# Designing a minibinder against SoxY

The target is the sulfur oxidation protein SoxY from Hyphomicrobiales.

Target sequence: MSLTRRHMLTRTIGTAACALALLAPKRMQAADGVQDFVWRLTGRAATPSDRLRLMMPAEFSTGYTVPMDISIDSPMTKSDHVKSVRVFAPKNPLVEVAQFHFVPERSLPRVSTRVRLAAPQHVVALAEMSDGSLLMAKAWVTVATNGCL

Starting binder sequence: MLSLEEAKKIIDSFGEVLDKDIEKVGEDEDSERYNLYVKTTKGTIVIGFIYDKEEGEFKFAFYMELD

The two are predicted to dock like this:
Amino acid sequence: MSLTRRHMLTRTIGTAACALALLAPKRMQAADGVQDFVWRLTGRAATPSDRLRLMMPAEFSTGYTVPMDISIDSPMTKSDHVKSVRVFAPKNPLVEVAQFHFVPERSLPRVSTRVRLAAPQHVVALAEMSDGSLLMAKAWVTVATNGCL
Amino acid sequence: MLSLEEAKKIIDSFGEVLDKDIEKVGEDEDSERYNLYVKTTKGTIVIGFIYDKEEGEFKFAFYMELD
């Protein structure tokens, strides 16, 4: 049995090359819209995570004061906490609409506020965690002027 | 009370306070949520608080700097 010759022929017959190419496009397509946006703005890759919840109405009658609630699953200790959350609205004239800071051991990891959205879009939240990881969540929000909705 | 001390430390780092305003921004069965807007000589700070209805206490949530 020639393991080396069989092994090379199996790898060389393109299964490995096709598998790598298939994995790369699939993975990039799954995160392309938001991941590419995040990378261009921050130079960092972000991980979609249920630990970061971005709660916004799917439809709102005006873009001037859209409710936004953010929650981060964190014990808020010195060693394990959220440092900040940045919020982006890609269709706004000023894309970064808010940045919230948290203090370990003192803050509850929650935000309730209102934001301005210029158009229907995905709002993107990024949470920078104490371990250096960057968590991501998104929400689609439809807003309209008076008379349309 | 402890959350108010953290707010004071943050506000003091921004210089002289020129104005303050508070806005209730949410409520559910267990909590009320408030944002304190503090205008200072170095900019406006927003400080988020959560009022815990069961404990009867305000707890510090976040701060944000406005230009």

All structures and binding effects described here are computed, not measured.

## Binder strands 4 and 1

What does Tyr63→Phe do on strand 4 of the binder?

It is expected to reduce affinity. Tyr63 lies against the target's His101, and their backbones share a hydrogen bond. Phenylalanine lacks only the hydroxyl, yet this candidate has no reliable docked position. The hydroxyl seems to matter, though the contacts do not show why. The starting sequence remains the working design.

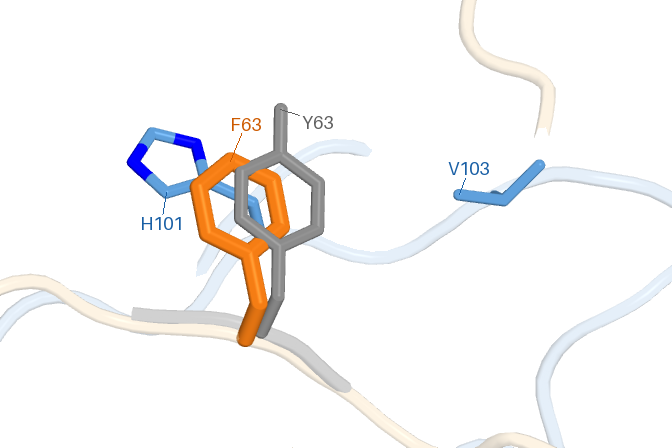
Tyr63→Phe beside target His101 and Val103, with the old side chain gray, the new one orange and target residues blue. Throughout, dashed lines are the polar contacts of just the one model drawn; some don't hold up in repeat predictions, and the text doesn't count them.

How does Val25→Ile, on binder strand 1, fare?

Computed binding goes down. Val25 rests on the target's Ser112, and with isoleucine the binder's placement becomes uncertain. Both side chains are branched and nonpolar, so perhaps there is little room for the extra carbon. Valine stays.

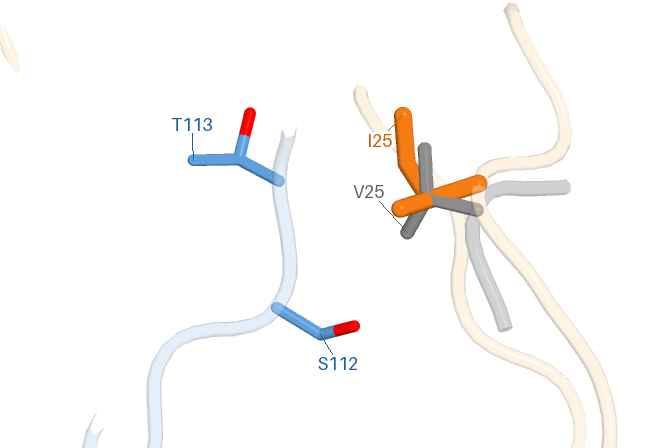
Val25→Ile near target Ser112 and Thr113.

What happens with Val25→Arg/Phe60→Tyr, on strands 1 and 4?

The pair is expected to reduce affinity sharply. Binder Phe60 sits against Val103, Arg106 and Ser107 in a target loop and forms a backbone hydrogen bond with Leu108. This candidate adds a hydroxyl to that ring and puts a long, charged side chain where valine meets target Ser112. No dependable complex emerges, and either replacement could be responsible. Neither is kept.

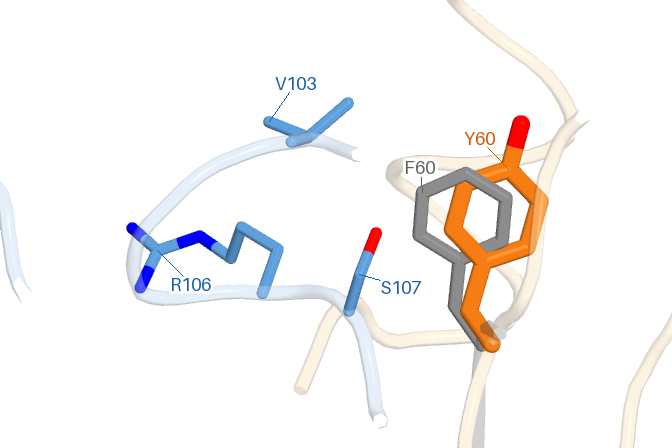
Phe60→Tyr, with the candidate overlaid on the earlier design's pose, near target Val103, Arg106 and Ser107.

## The middle of strand 4

What is the effect of Phe62→Val?

Computed binding drops steeply. The binder's Phe62 contacts a hydrophobic cluster of target residues: Phe100, Phe102 and Val111. With valine, the binder has no clear placement. Valine is also nonpolar but probably too short to span the cluster, and the ring is retained.

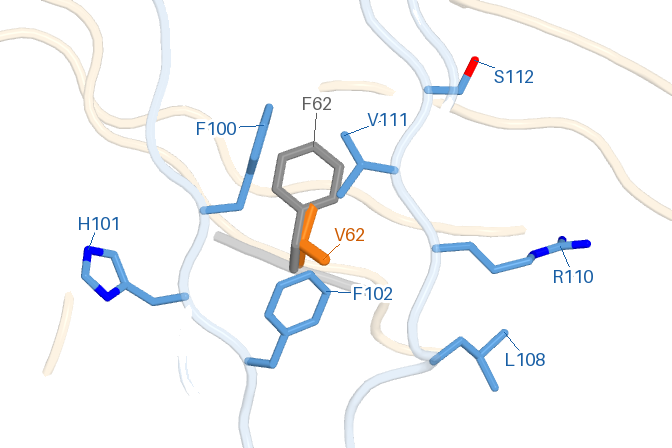
Phe62→Val among target residues including Phe100, Phe102 and Val111.

How does Tyr63→Thr compare with the working design?

It is expected to reduce affinity greatly, and tyrosine stays. Threonine suits strands and carries a hydroxyl, but has no ring to lay against target His101, and the modelled complex is unreliable. Together with the milder loss for phenylalanine, this suggests that both the ring and the hydroxyl at its tip contribute.

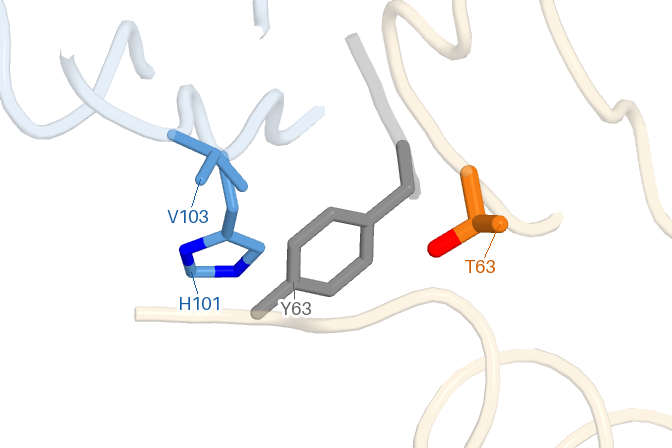
Tyr63→Thr beside target His101 and Val103.

What follows from the adjacent replacements Phe60→Gln/Ala61→Arg?

Computed binding falls a long way, so both are discarded. In the working design, Phe60 covers part of the target loop and the backbone of Ala61 hydrogen-bonds to target Ser107. The candidate cannot be placed with confidence. Glutamine gives up the aromatic surface while arginine adds bulk and charge, and their effects cannot be separated here.

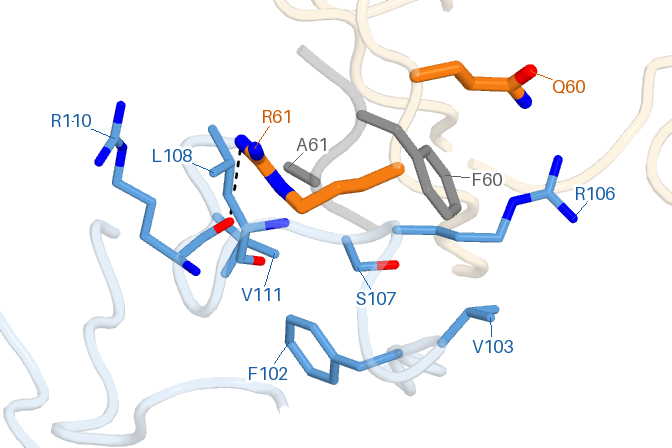
Phe60→Gln/Ala61→Arg near target residues including Val103, Arg106, Ser107 and Arg110.

What does Ala61→Trp do by itself?

This replacement is expected to reduce affinity. The bond from binder Ala61 to target Ser107 uses the binder's backbone, so a larger side chain adds nothing to it directly. With tryptophan the docking is uncertain, possibly because the ring hinders the strand's close approach. Alanine remains.

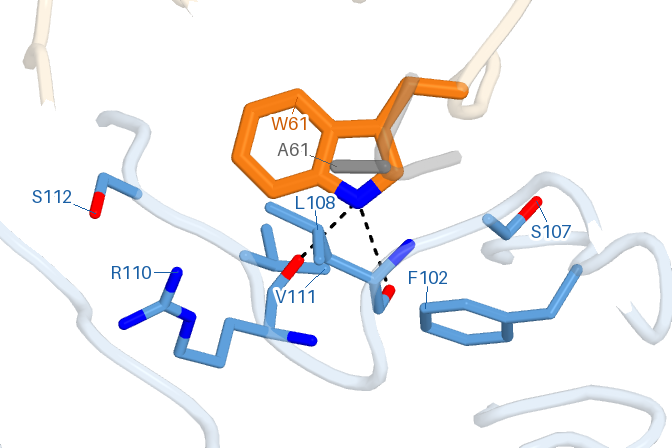
Ala61→Trp near target residues including Ser107, Leu108 and Val111.

## Strand 4 and helix 1

How does Met64→Tyr, farther along strand 4, fare?

Computed binding goes up, and Tyr64 enters the working design. Methionine contacts target Ala98, Gln99 and Phe100, whereas tyrosine contacts Ala98 and Phe100. Any gain therefore seems to come from the quality of the fit: a rigid ring may sit better against these nonpolar side chains than flexible methionine does.

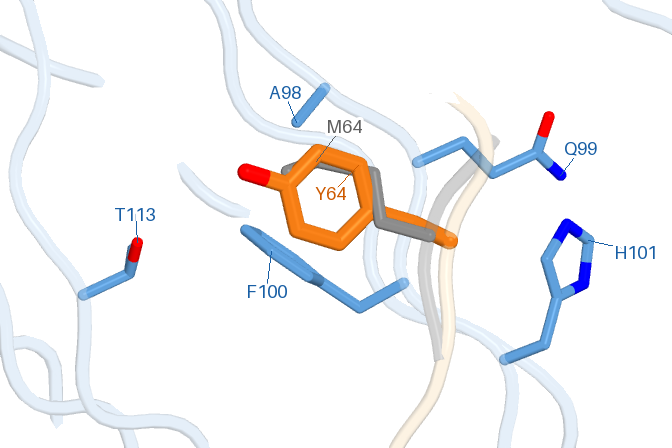
Met64→Tyr, with the old binder overlaid on the new pose, near target Ala98, Gln99 and Phe100.

What comes of Phe14→Ile/Phe60→Leu, on helix 1 and strand 4?

Together they are expected to reduce affinity, and neither is carried forward. Binder Phe14 has no steady contact with the target, while Phe60 lies on target Val103, Arg106 and Ser107. The candidate lacks a trustworthy pose. Leucine may cover the loop less well, or isoleucine may disturb the binder's own packing.

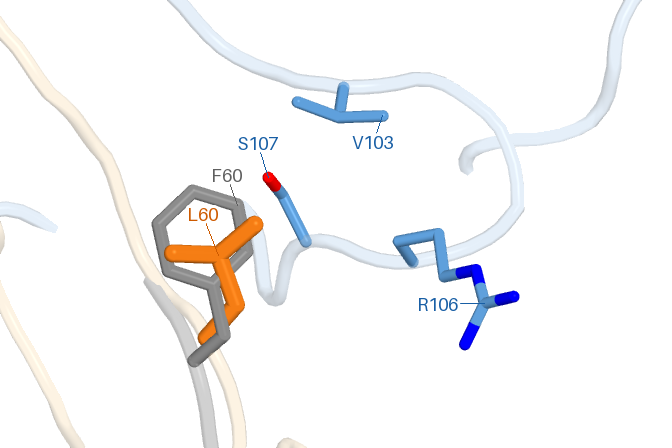
Phe60→Leu beside target Val103, Arg106 and Ser107.

What is the result of Ala61→His on strand 4?

Computed binding goes down sharply, so alanine stays. Where Ala61 offers its backbone to target Ser107, histidine leaves the binder without a settled position. It is smaller than tryptophan yet brings a larger predicted loss, so size alone is an incomplete explanation. A polar group in a confined space may carry an additional cost.

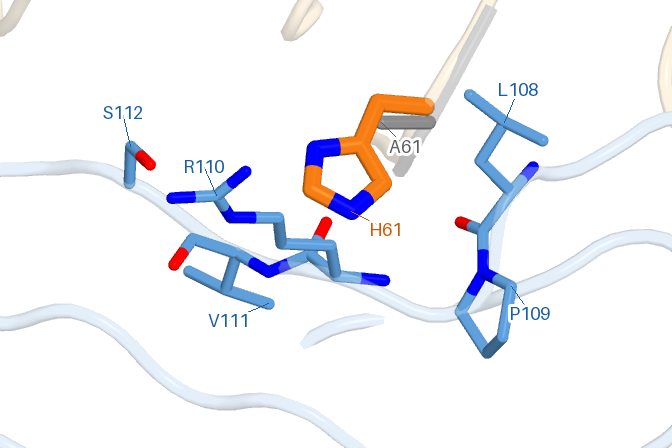
Ala61→His, with the candidate overlaid on the earlier design's pose, near target Leu108 through Ser112.

How does Glu6→Met, on helix 1, change the prediction?

It is expected to enhance affinity greatly, and Met6 joins Tyr64 in the working design. Binder Glu6 leans on target Arg106 and forms a salt bridge with it. Methionine gives up that bridge, but still lies against Arg106 and also reaches target Val103. Exposed salt bridges compete with water and often contribute little, so the added nonpolar contact plausibly outweighs the lost charge pair.

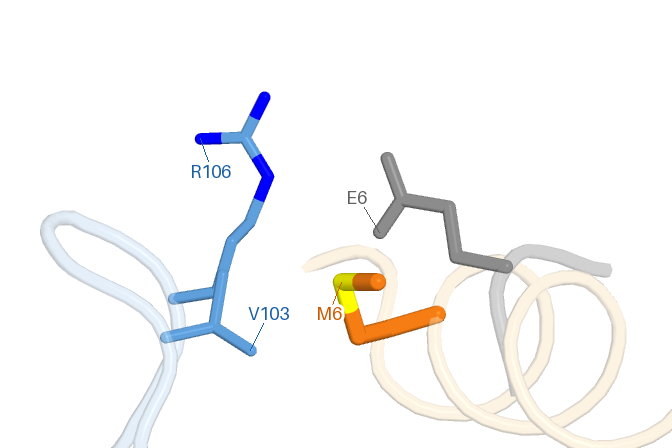
Glu6→Met beside target Val103 and Arg106.

What does Lys59→Tyr do on strand 4?

Computed binding is essentially unchanged, and the working design keeps lysine. Both residues rest against target Leu108. The carbon chain of lysine and the ring of tyrosine apparently serve about equally well, which suggests that the positive charge is dispensable.

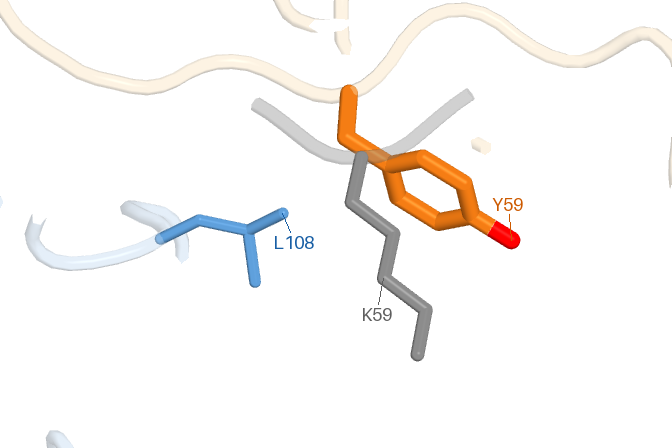
Lys59→Tyr beside target Leu108.

What happens with Leu2→Ala/Tyr64→Pro, on helix 1 and strand 4?

A large reduction in affinity is expected, and the pair is dropped. Binder Leu2 makes no steady target contact, while Tyr64 meets target Ala98 and Phe100. The candidate yields no reliable complex. Proline removes the ring and a backbone hydrogen-bond donor, and generally fits strands poorly, but this candidate cannot distinguish its effect from that of alanine.

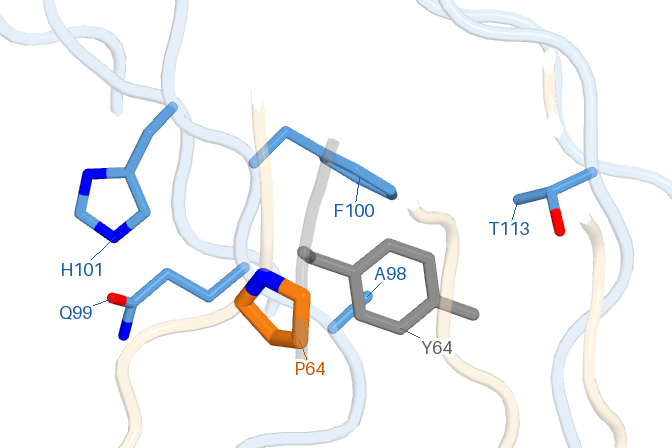
Tyr64→Pro near target residues including Ala98, Gln99 and Phe100.

## The contact surface and its surroundings

How does Lys20→Met, on binder strand 1, fare?

Computed binding goes down, so lysine is retained. Neither side chain touches the target consistently, and the contacts do not explain the result.

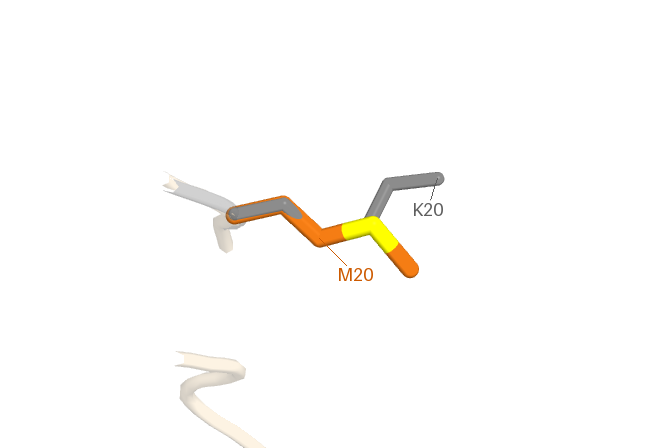
Lys20→Met, with the old binder overlaid on the new pose and no target residue close enough to be drawn.

What does Leu2→Ala do alone?

It is expected to reduce affinity substantially, and leucine stays. Leu2 has no stable contact with the target and alanine only grazes target Arg106, which hardly accounts for the loss. Leucine may help position helix 1, which carries binder Met6. Although the working design has since changed, this result also cautions against blaming Leu2→Ala/Tyr64→Pro on proline alone.

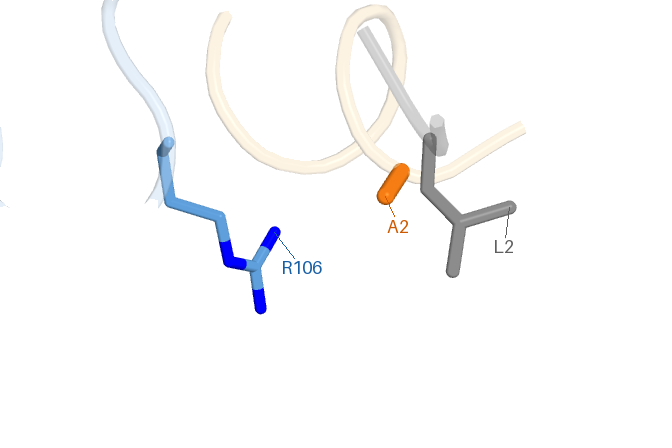
Leu2→Ala near target Arg106.

What is the effect of Lys59→Ile on strand 4?

Computed binding falls steeply, and the replacement is rejected. Isoleucine still contacts target Leu108, as lysine and tyrosine do, so that contact does not explain the difference. Of the three, only isoleucine branches right beside the backbone, a shape that may fit poorly here.

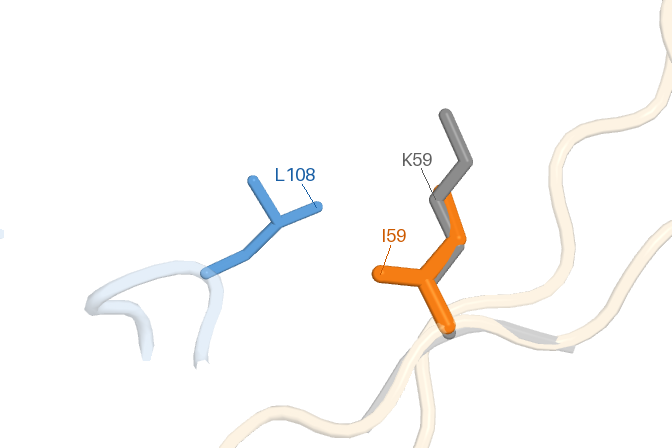
Lys59→Ile beside target Leu108.

How does Ala61→Asn, on the same strand, compare?

Asparagine is expected to reduce affinity sharply. The working design keeps Ala61 and its backbone bond to target Ser107, whereas the candidate has no convincing docked arrangement. Even a modest polar side chain seems unwelcome, consistent with a tight site where polar groups lose water without gaining partners.

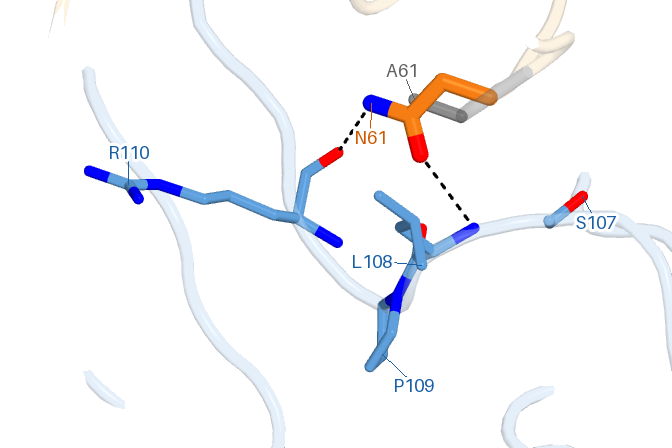
Ala61→Asn near target Ser107, Leu108, Pro109 and Arg110.

What follows from Ser3→Ala/Ser31→Asp, on helix 1 and strand 2?

Computed binding goes up, and both replacements are adopted. Binder Ser31 only brushes target Arg110, while aspartate forms a salt bridge with it. The negative charge may also ease repulsion between that arginine and the binder's nearby Arg33. Binder position 3 has no steady target contact before or after, although alanine generally favors helices. The salt bridge is a plausible explanation, but neither replacement is tested alone.

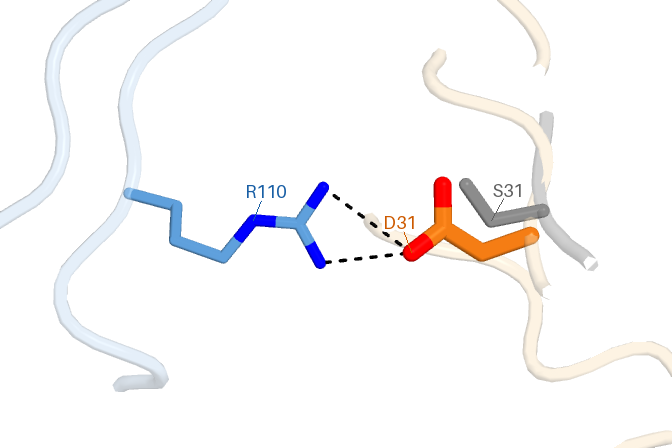
Ser31→Asp beside target Arg110.

## What SoxY wants from a binder

The best design overall carries Ser3→Ala/Glu6→Met/Ser31→Asp/Met64→Tyr. Its computed binding is far above that of the start, and its interface is predicted with confidence.

Final binder sequence: MLALEMAKKIIDSFGEVLDKDIEKVGEDEDDERYNLYVKTTKGTIVIGFIYDKEEGEFKFAFYYELD

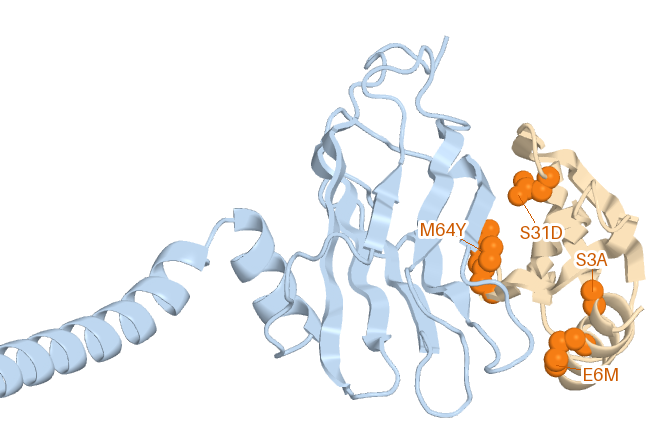
The whole final complex, with the target pale blue, the binder pale orange and the side chains that differ from the start as orange spheres.

The predictions favor a binder whose strand 4 makes backbone hydrogen bonds to target His101, Ser107 and Leu108 and presents a run of aromatic side chains. Binder Phe60 covers the target loop, Phe62 meets target Phe100, Phe102 and Val111, Tyr63 lies on target His101, and Tyr64 contacts target Ala98 and Phe100. The case for Phe60 is less direct, since it is only replaced in pairs. Among the residues tried, binder position 61 does best with alanine, while position 59 accepts lysine or tyrosine.

Around that strand, the predictions favor methionine at binder position 6, against target Val103 and Arg106, and valine at 25, against target Ser112. They also favor aspartate at 31, opposite target Arg110, at least in combination with alanine at 3. Binder Arg33 pairs with target Asp69 and Ser112, Asn35 bonds to the backbone of that serine, and Ile50 rests on target Leu108 and Arg110, though no candidate tests these three positions.

The predictions argue against larger or polar residues at binder position 61, removing the rings at 62 or 63, dropping the hydroxyl at 63, and isoleucine at 25 or 59. They also favor keeping binder Leu2 and Lys20, whose replacements lower computed binding even though neither residue steadily touches the target.